Client: The target is a serine hydrolase family protein from Pseudomonadota, and the binder is a 64-residue minibinder. Every structure and every binding outcome we discuss is computed, not measured.
Target sequence: MDYPVFVVPGIGNSGPLHWQSMWQAAHSDWRRLEVEDWDQVVCDDWVSAIERQVAEIGEETVIVAHSLGCLAVVHWAVRHATRIRGALLVAVPDPAAPAFPAVAASGFIPLPSERLPFQTIVVSSTNDPYGSADFARARAAAWGGGLIEVGARGHLNGDSGLGDWPEGLKLIETFD
Starting binder, the first incumbent: PKKFSKKSLKIIAEILFEIFKKDGGGDDDADDDDVDELVELLADAQRQDNFQNPNSLVKKLLSR

In silico complex, binder last:
């Protein structure tokens, strides 16, 4: 892997059984989003943290985001001219859906529909309780990204049985 | 943004076949010709700005 990787978790961070954490256990140089509060999320604060850290890491960055982190990356991408290599957006939640944790996560609506200025792969699970298959397809299309559907794997978190998720590791090698 | 290269599309194609096989998509085994054909289908989809549903191309390819 020739690119620096920036890991962007969702609300609550990612525990040790999450694929993001298993990847970082094997790649000590990969950076993780640094925020003050993992449990009360304000979109603008996460966007600012992404911009600060990506500016430090550099334009060859590959972002690997999960859940709420995907929404923060999308909001960041439409507000900032900072370049990256590409983004893997895993299990994108629908911020307008009833399951969205609106009490703990604010500022994500309206979700941008602009084409993203970097290569993007959206990975979705067909039974994700936070984001429907139709939502994932519509957002991949709007953002100009590819869509990979991995079957009925829940929210693609530590409970999803992905382990170190070797298919995901191969996907991040596809950004040119 | 740049389009995915043929090398990257080959990686994507191989992953798509692995996903299809794991999801109980039948007993179909992809060979090198199937991977090459999917790569061409993905490249065409990408040129037509239609890269948001690559899983459907696997199903179409293997249903023949």
The first variant carries one mutation, Val58Asn, in the binder's helix 3. What does it do?

Consultant: Predicted affinity decreases. Neither Val58 nor Asn58 has a lasting contact with the target, so the loss isn't a direct one. What disappears is nearby: the binder's Asn55 no longer hydrogen-bonds the backbone of the target's Glu149 or rests against it. Perhaps a polar residue at 58 disturbs how helix 3 sits. The incumbent stays.

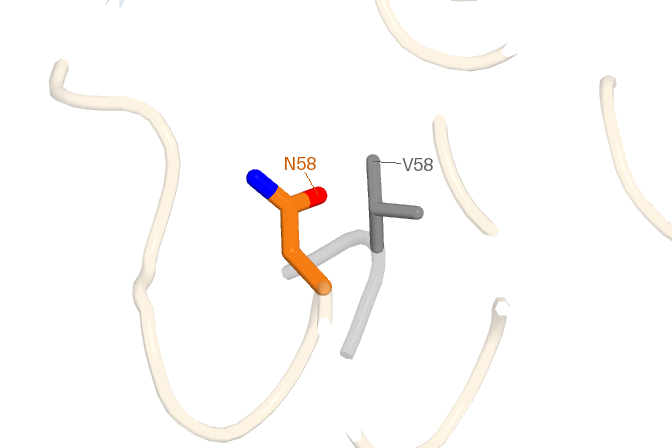
Val58Asn in close-up, old side chain gray and new one orange, with no target residue (blue) near enough to be drawn. Each close-up shows one of several predicted models, with close polar atoms joined by dashes; only those that persist from model to model count as bonds in the text.

Client: Helix 1 next, with Glu18Phe/Asp23Glu. Glu18 sits close to the target's Glu167, a like charge, and Asp23 only grazes Val150 and Gly151.

Consultant: The calculation sees no real difference, so the incumbent stays. Phe18 now lies against Glu167, and Glu23 settles on Gly151. In exchange, the binder's Lys22 loses its salt bridge with Glu167. One inference is that relief from the like charge and the lost salt bridge roughly cancel, but the two mutations can't be separated here.

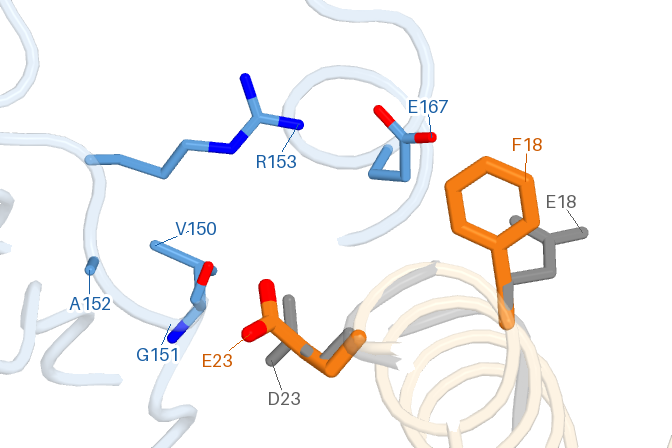
Glu18Phe and Asp23Glu beside target residues Val150, Gly151, Arg153 and Glu167.

Client: Now the N-terminal loop, with Pro1Met/Ser5His. Pro1 covers the target's Pro117 and Phe118. Ser5 bonds Asp176 through both its backbone and its side chain.

Consultant: This variant is predicted to bind more weakly. Met1 spreads over Phe118, Gln119, Gly144 and Gly145, but leaves Pro117. His5 keeps a hydrogen bond to Asp176 and touches it more broadly, yet the backbone bond is gone, as is the one from the binder's Ser8 to Asp176. The larger His probably crowds a spot that suits a small Ser, though Met1 may share the blame. The incumbent holds.

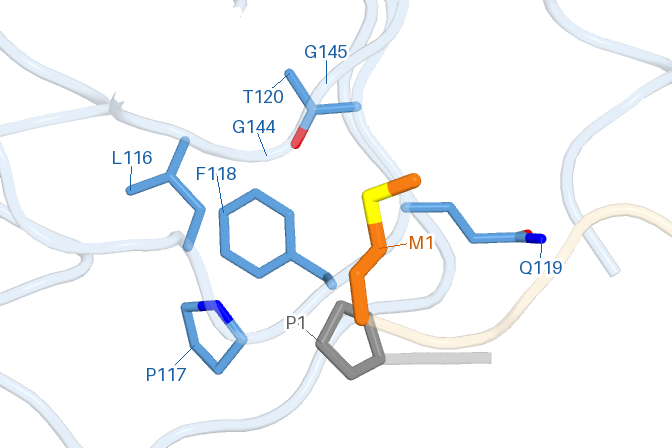
Pro1Met at the target's Pro117, Phe118, Gln119, Gly144 and Gly145.

Client: Lys22Arg, then, on its own. Lys22 pairs with the target's Glu167 from helix 1.

Consultant: Predicted affinity is essentially unchanged. Arg22 keeps the salt bridge with Glu167, and its side chain adds a hydrogen bond to the backbone of Val150. It also comes close to the target's Arg153, and that like charge may offset the new bond. The incumbent isn't replaced.

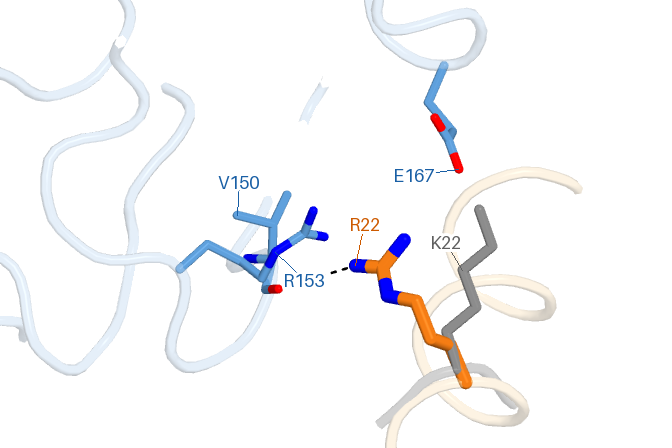
Lys22Arg near the target's Val150, Arg153 and Glu167.

Client: Back to the first residue, with Pro1Val alone?

Consultant: It comes out level with the incumbent, which stays. Val1 still covers Pro117 and Phe118 and reaches Gln119 as well. Both side chains are small and nonpolar, which probably explains why the swap matters so little.

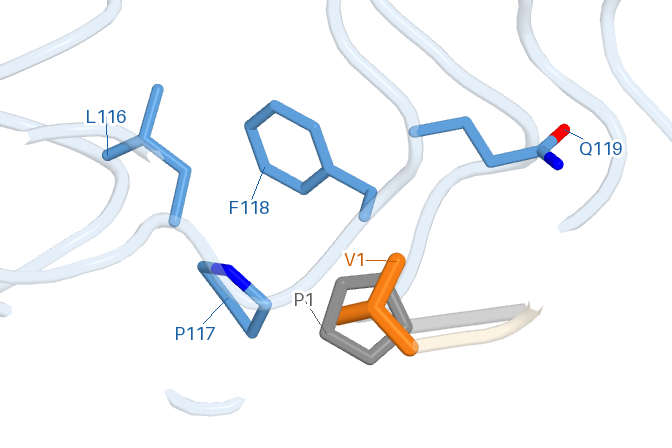
Pro1Val against the target's Pro117, Phe118 and Gln119.

Client: Phe4 is in the same loop, against the target's Gln119, Ile121, Thr174 and Phe175. What happens with Phe4Val?

Consultant: It is strongly disfavored by the calculation. Val4 only brushes Gln119 and Asp176, and the contacts with Ile121, Thr174 and Phe175 vanish. The backbone bond from the binder's Lys2 to Gln119 goes too. Phe51 shifts from Gly146 to Ala140, Ala141 and Leu147, which doesn't make up for it. Val is probably too small to fill the space Phe occupies. The incumbent remains.

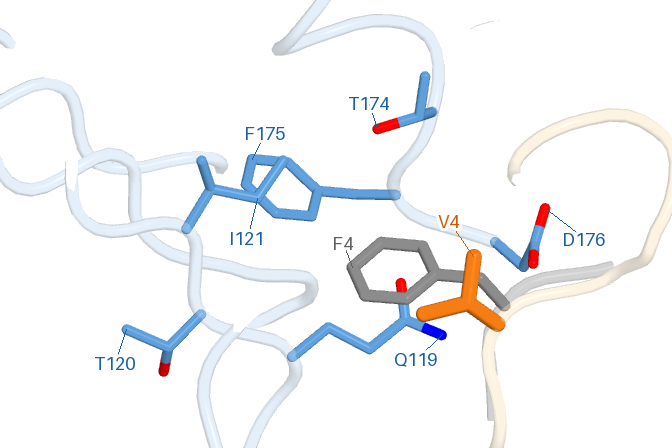
Phe4Val at the site formed by the target's Gln119, Ile121, Thr174 and Phe175.

Client: And Phe4Tyr, which keeps the aromatic ring?

Consultant: Predicted affinity again decreases by a wide margin. Tyr4 still meets Gln119 and Thr174, but not Ile121 or Phe175, and the backbone bond from the binder's Lys3 to Gln119 is lost. Tyr differs from Phe only by a hydroxyl, so the likely problem is that this polar group is poorly accommodated in a largely nonpolar spot. The incumbent is kept.

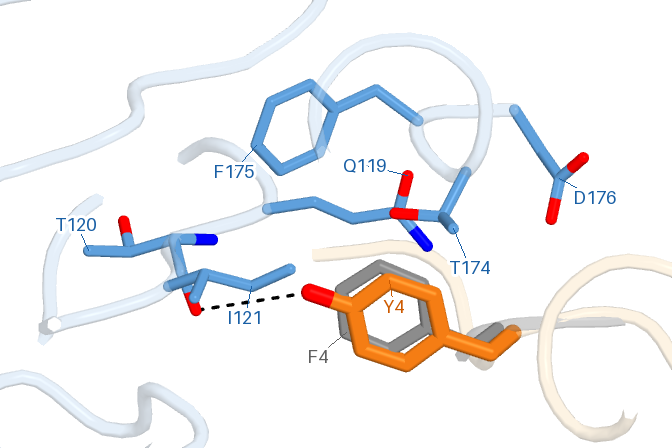
Phe4Tyr at the same site, with the target's Gln119, Ile121, Thr174 and Phe175.

Client: Lys2Asn/Asn55Trp changes two separate places. Lys2 bonds Gln119 through its backbone and the backbone of Asp176 through its side chain. Asn55, in helix 3, bonds the backbone of Glu149.

Consultant: The variant is predicted to bind far more weakly. Asn2 loses both hydrogen bonds and merely lies against Phe118 and Gln119, while Pro1 comes off Phe118. Trp55 retains the contacts Asn55 had. A new salt bridge from the binder's Asp23 to Arg153 doesn't rescue the variant. The contacts point to position 2, where Asn is probably too short to reach as Lys does, but Trp55 isn't cleared. The incumbent stands.

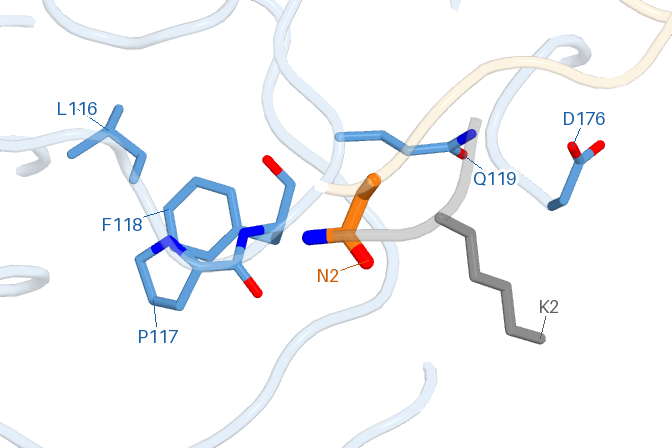
Lys2Asn near the target's Phe118, Gln119 and Asp176.

Client: Phe4Met/Ile19Phe pairs the loop with helix 1, where Ile19 touches the target's Val150.

Consultant: This one is heavily disfavored. Phe19 gains ground, reaching Ile148 and Glu167 as well as Val150. Met4 keeps Ile121 and Thr174 but drops Gln119 and Phe175, and hydrogen bonds from Lys2 and Lys3 disappear. Flexible Met is probably a poor stand-in for a flat aromatic ring, although the pairing leaves Phe19's own effect unknown. No change of incumbent.

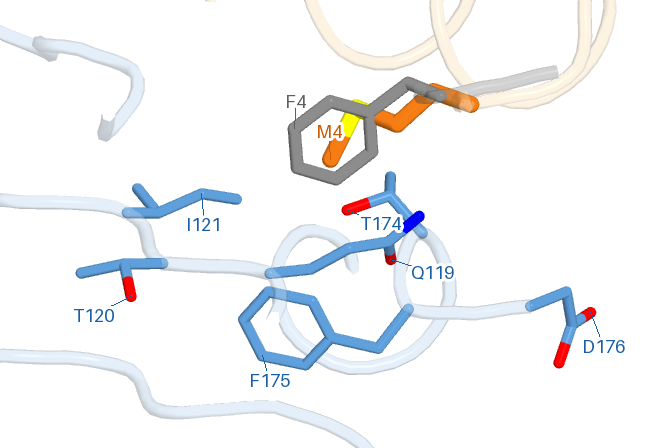
Phe4Met near the target's Gln119, Ile121, Thr174 and Phe175.

Client: What about Lys22Tyr/Asn55Arg?

Consultant: Predicted affinity goes down. Tyr22 gives up the salt bridge with Glu167 and rests on Arg153 instead. Arg55 just grazes Glu149 and no longer bonds its backbone. The long, charged Arg probably can't replace the compact Asn, but the result belongs to both mutations together. The incumbent carries on.

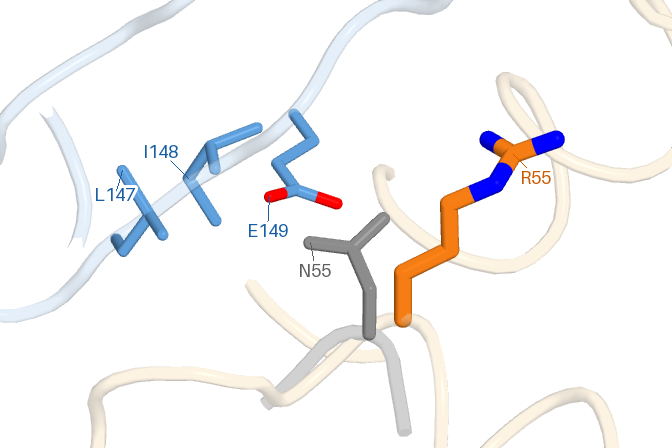
Asn55Arg beside the target's Leu147, Ile148 and Glu149.

Client: Lys2Gln/Asn55Tyr touches those two distant positions again.

Consultant: The calculation puts it far below the incumbent, which stays. Gln2 swaps both of Lys2's bonds for one to the backbone of Leu116, and Pro1 loses Phe118. Tyr55 has only a slight touch on Glu149 and no hydrogen bond. Both sites lose contacts, so the blame can't be divided from this variant alone.

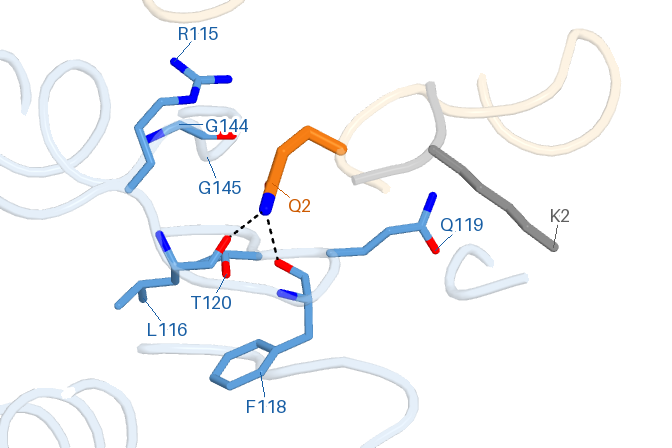
Lys2Gln, with the old binder laid onto the new pose, near the target's Leu116, Phe118 and Gln119.

Client: Lys2Ser, by itself?

Consultant: It is predicted to bind more weakly. Ser2 keeps the backbone bond to Gln119, but the side-chain bond to the backbone of Asp176 is gone, most likely because Ser is too short to reach it. The incumbent is retained.

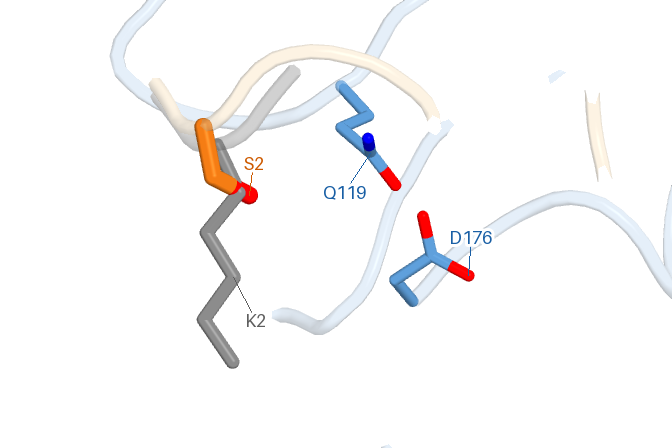
Lys2Ser between the target's Gln119 and Asp176.

Client: Pro1Val returns, now with a loop mutation: Pro1Val/Asp49Gly. Asp49 forms a salt bridge with the target's Arg115.

Consultant: Nothing much moves, and the incumbent stays. Val1 again covers Pro117, Phe118 and Gln119. Gly49 has no side chain to pair with Arg115, so that salt bridge is lost. As Pro1Val alone is also neutral, the Asp49 salt bridge probably contributes little to predicted binding.

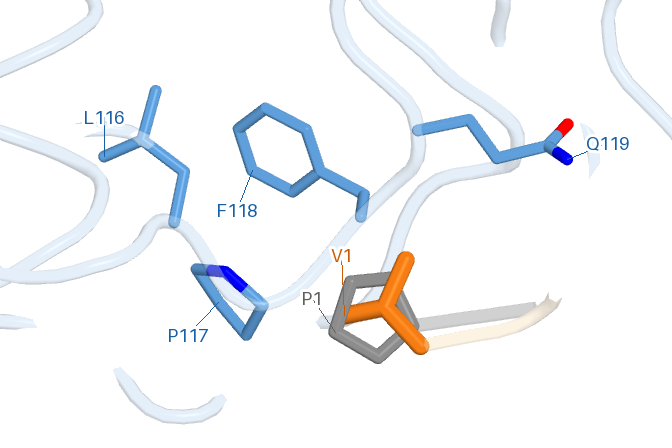
Pro1Val, from the variant with Asp49Gly, at the target's Pro117, Phe118 and Gln119.

Client: Lys22Val/Gln52Arg? Gln52 is a loop residue lying against the target's Ala140 and Ala141.

Consultant: Disfavored. Val22 can't form a salt bridge and touches nothing on the target, while Arg52 keeps Ala141 but loses Ala140. A bulky charged side chain probably suits two small alanines less well than Gln, though the mutations aren't tested apart. The incumbent persists.

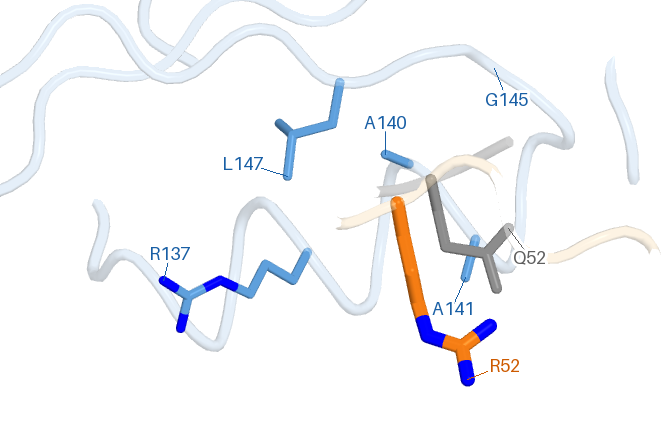
Gln52Arg near the target's Arg137, Ala140 and Ala141.

Client: Leu16Phe/Glu18Gln, both in helix 1. Leu16 sits on the target's Ile148.

Consultant: Predicted affinity decreases sharply. Phe16 finds no settled place on the target, and Gln18, though free of the like charge near Glu167, makes no contact either. Asn55 also lets go of Glu149. Phe is probably too large for Leu16's place, but the two mutations come as a pair. The incumbent is unchanged.

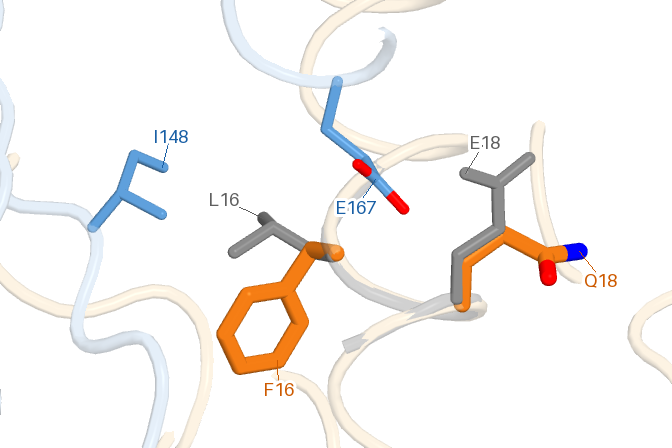
Leu16Phe and Glu18Gln near the target's Ile148 and Glu167.

Client: Can we see Lys2Gln without the Asn55 mutation?

Consultant: Alone, it still lowers predicted affinity, though less than when joined to Asn55Tyr, which suggests that Tyr55 adds harm of its own. Gln2 only skims Pro117, Phe118 and Gln119, both Lys2 hydrogen bonds are missing, and Pro1 leaves Phe118. Being neutral and shorter, Gln is probably no substitute for Lys. The incumbent keeps its place.

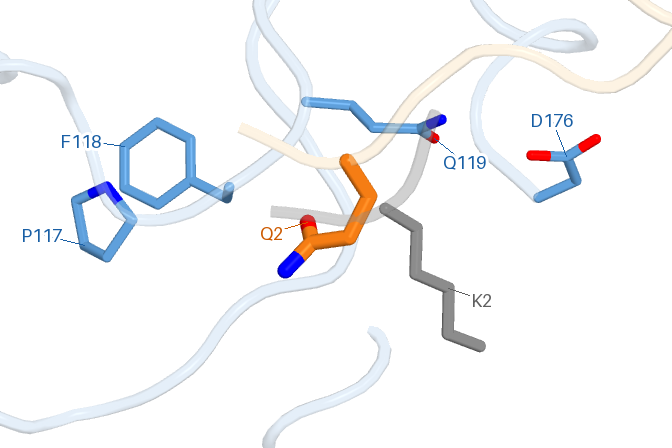
Lys2Gln near the target's Pro117, Phe118, Gln119 and Asp176.

Client: Phe4Leu keeps position 4 nonpolar. How does it fare?

Consultant: The calculation disfavors it by a large margin. Leu4 has little more than a touch on Gln119 and Thr174, and Ile121 and Phe175 are left uncovered. Ser5's backbone bond to Asp176 and Asn55's packing against Glu149 go as well. Greasiness alone seems not to be enough, and the aromatic ring probably matters. The incumbent stays.

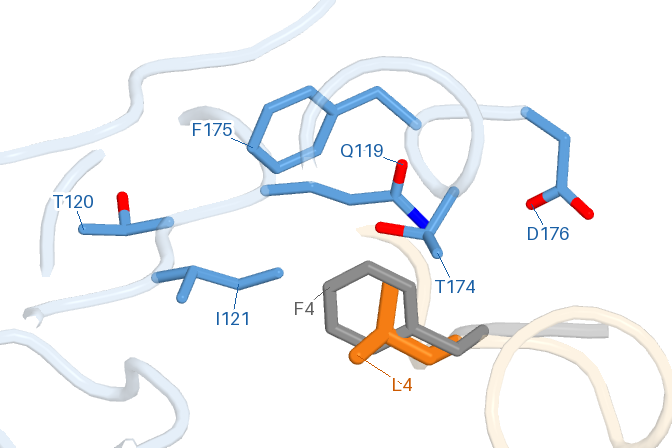
Phe4Leu at the target's Gln119, Ile121, Thr174 and Phe175.

Client: Ile15Val/Lys22Arg, in helix 1. Ile15 sits against the target's Glu167, Lys170 and Leu171.

Consultant: Predicted affinity increases, and this variant becomes the incumbent. Val15 touches the same three residues as Ile15. Arg22 keeps its salt bridge with Glu167 and again lies near Arg153. Since Lys22Arg alone is neutral, the gain probably needs Ile15Val, alone or in combination. The contact lists don't show why; a slightly smaller side chain may simply fit better.

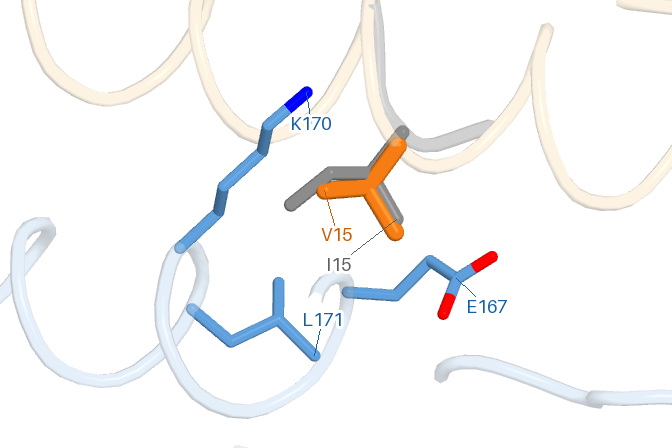
Ile15Val against the target's Glu167, Lys170 and Leu171.

Client: On that new incumbent, Pro54Ile. Pro54 is in helix 3, against the target's Leu147.

Consultant: It is predicted to bind more tightly, and it takes over as the incumbent. Ile54 itself makes only light contact with Leu147 and Ile148. The gains are next door: Asn55 adds a side-chain bond to the backbone of Leu147 and rests on Ile148, and Gln52 reaches Arg137. Losing Pro's rigid ring probably lets the neighbors settle better.

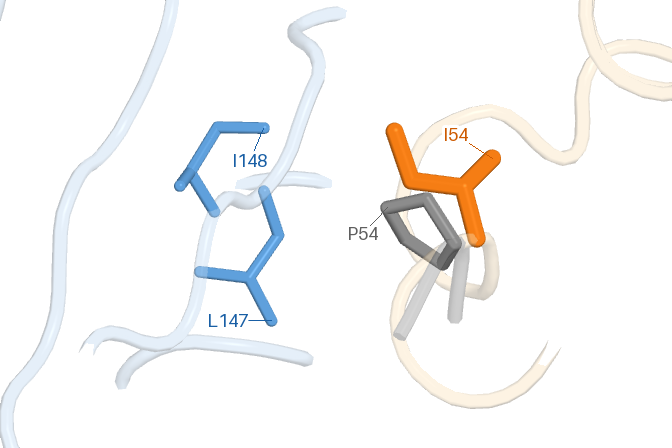
Pro54Ile near the target's Leu147 and Ile148.

Client: So which design finishes best?

Consultant: That last incumbent, which carries Ile15Val, Lys22Arg and Pro54Ile. The calculation favors it over the starting binder by a large margin.
Final binder: PKKFSKKSLKIIAEVLFEIFKRDGGGDDDADDDDVDELVELLADAQRQDNFQNINSLVKKLLSR

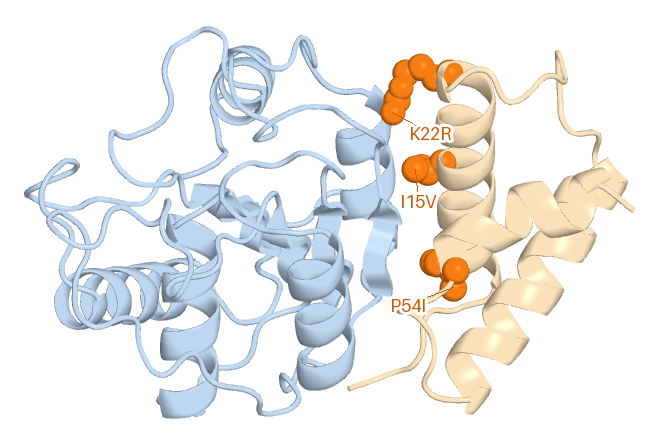
The whole final complex, target pale blue and binder pale orange, with the side chains that differ from the start as orange spheres.

Client: What does this target want from a binder, then?

Consultant: The predictions favor these choices.

Above all, keep Phe at position 4, against Gln119, Ile121, Thr174 and Phe175. Val, Leu, Tyr and Met all fall far short there, Met in a paired variant.

Keep Lys at position 2. Ser and Gln each weaken predicted binding alone, and Asn does badly in a pair. The reason is less certain, because in the final design Lys2 keeps its backbone bond to Gln119 but not its side-chain bond to Asp176.

Keep a small polar Ser at position 5 beside Asp176, and a small nonpolar residue at position 1, where Pro and Val are equivalent. The case for Ser5 rests on one paired variant.

On helix 1, use modest aliphatic side chains facing Lys170, Leu171 and Ile148: Val at 15, and Leu at 16, where Phe looks risky. A positive charge at 22 can pair with Glu167, and Lys and Arg perform alike when swapped alone.

In helix 3, Asn55 suits the exposed backbone of Leu147 and Glu149. Avoid large replacements there, although each was tried only in a pair. Ile at 54 helps its neighbors, and Asn at 58 does harm from a distance.

Finally, don't count on every salt bridge: losing the one from Asp49 to Arg115 costs almost nothing in the predictions.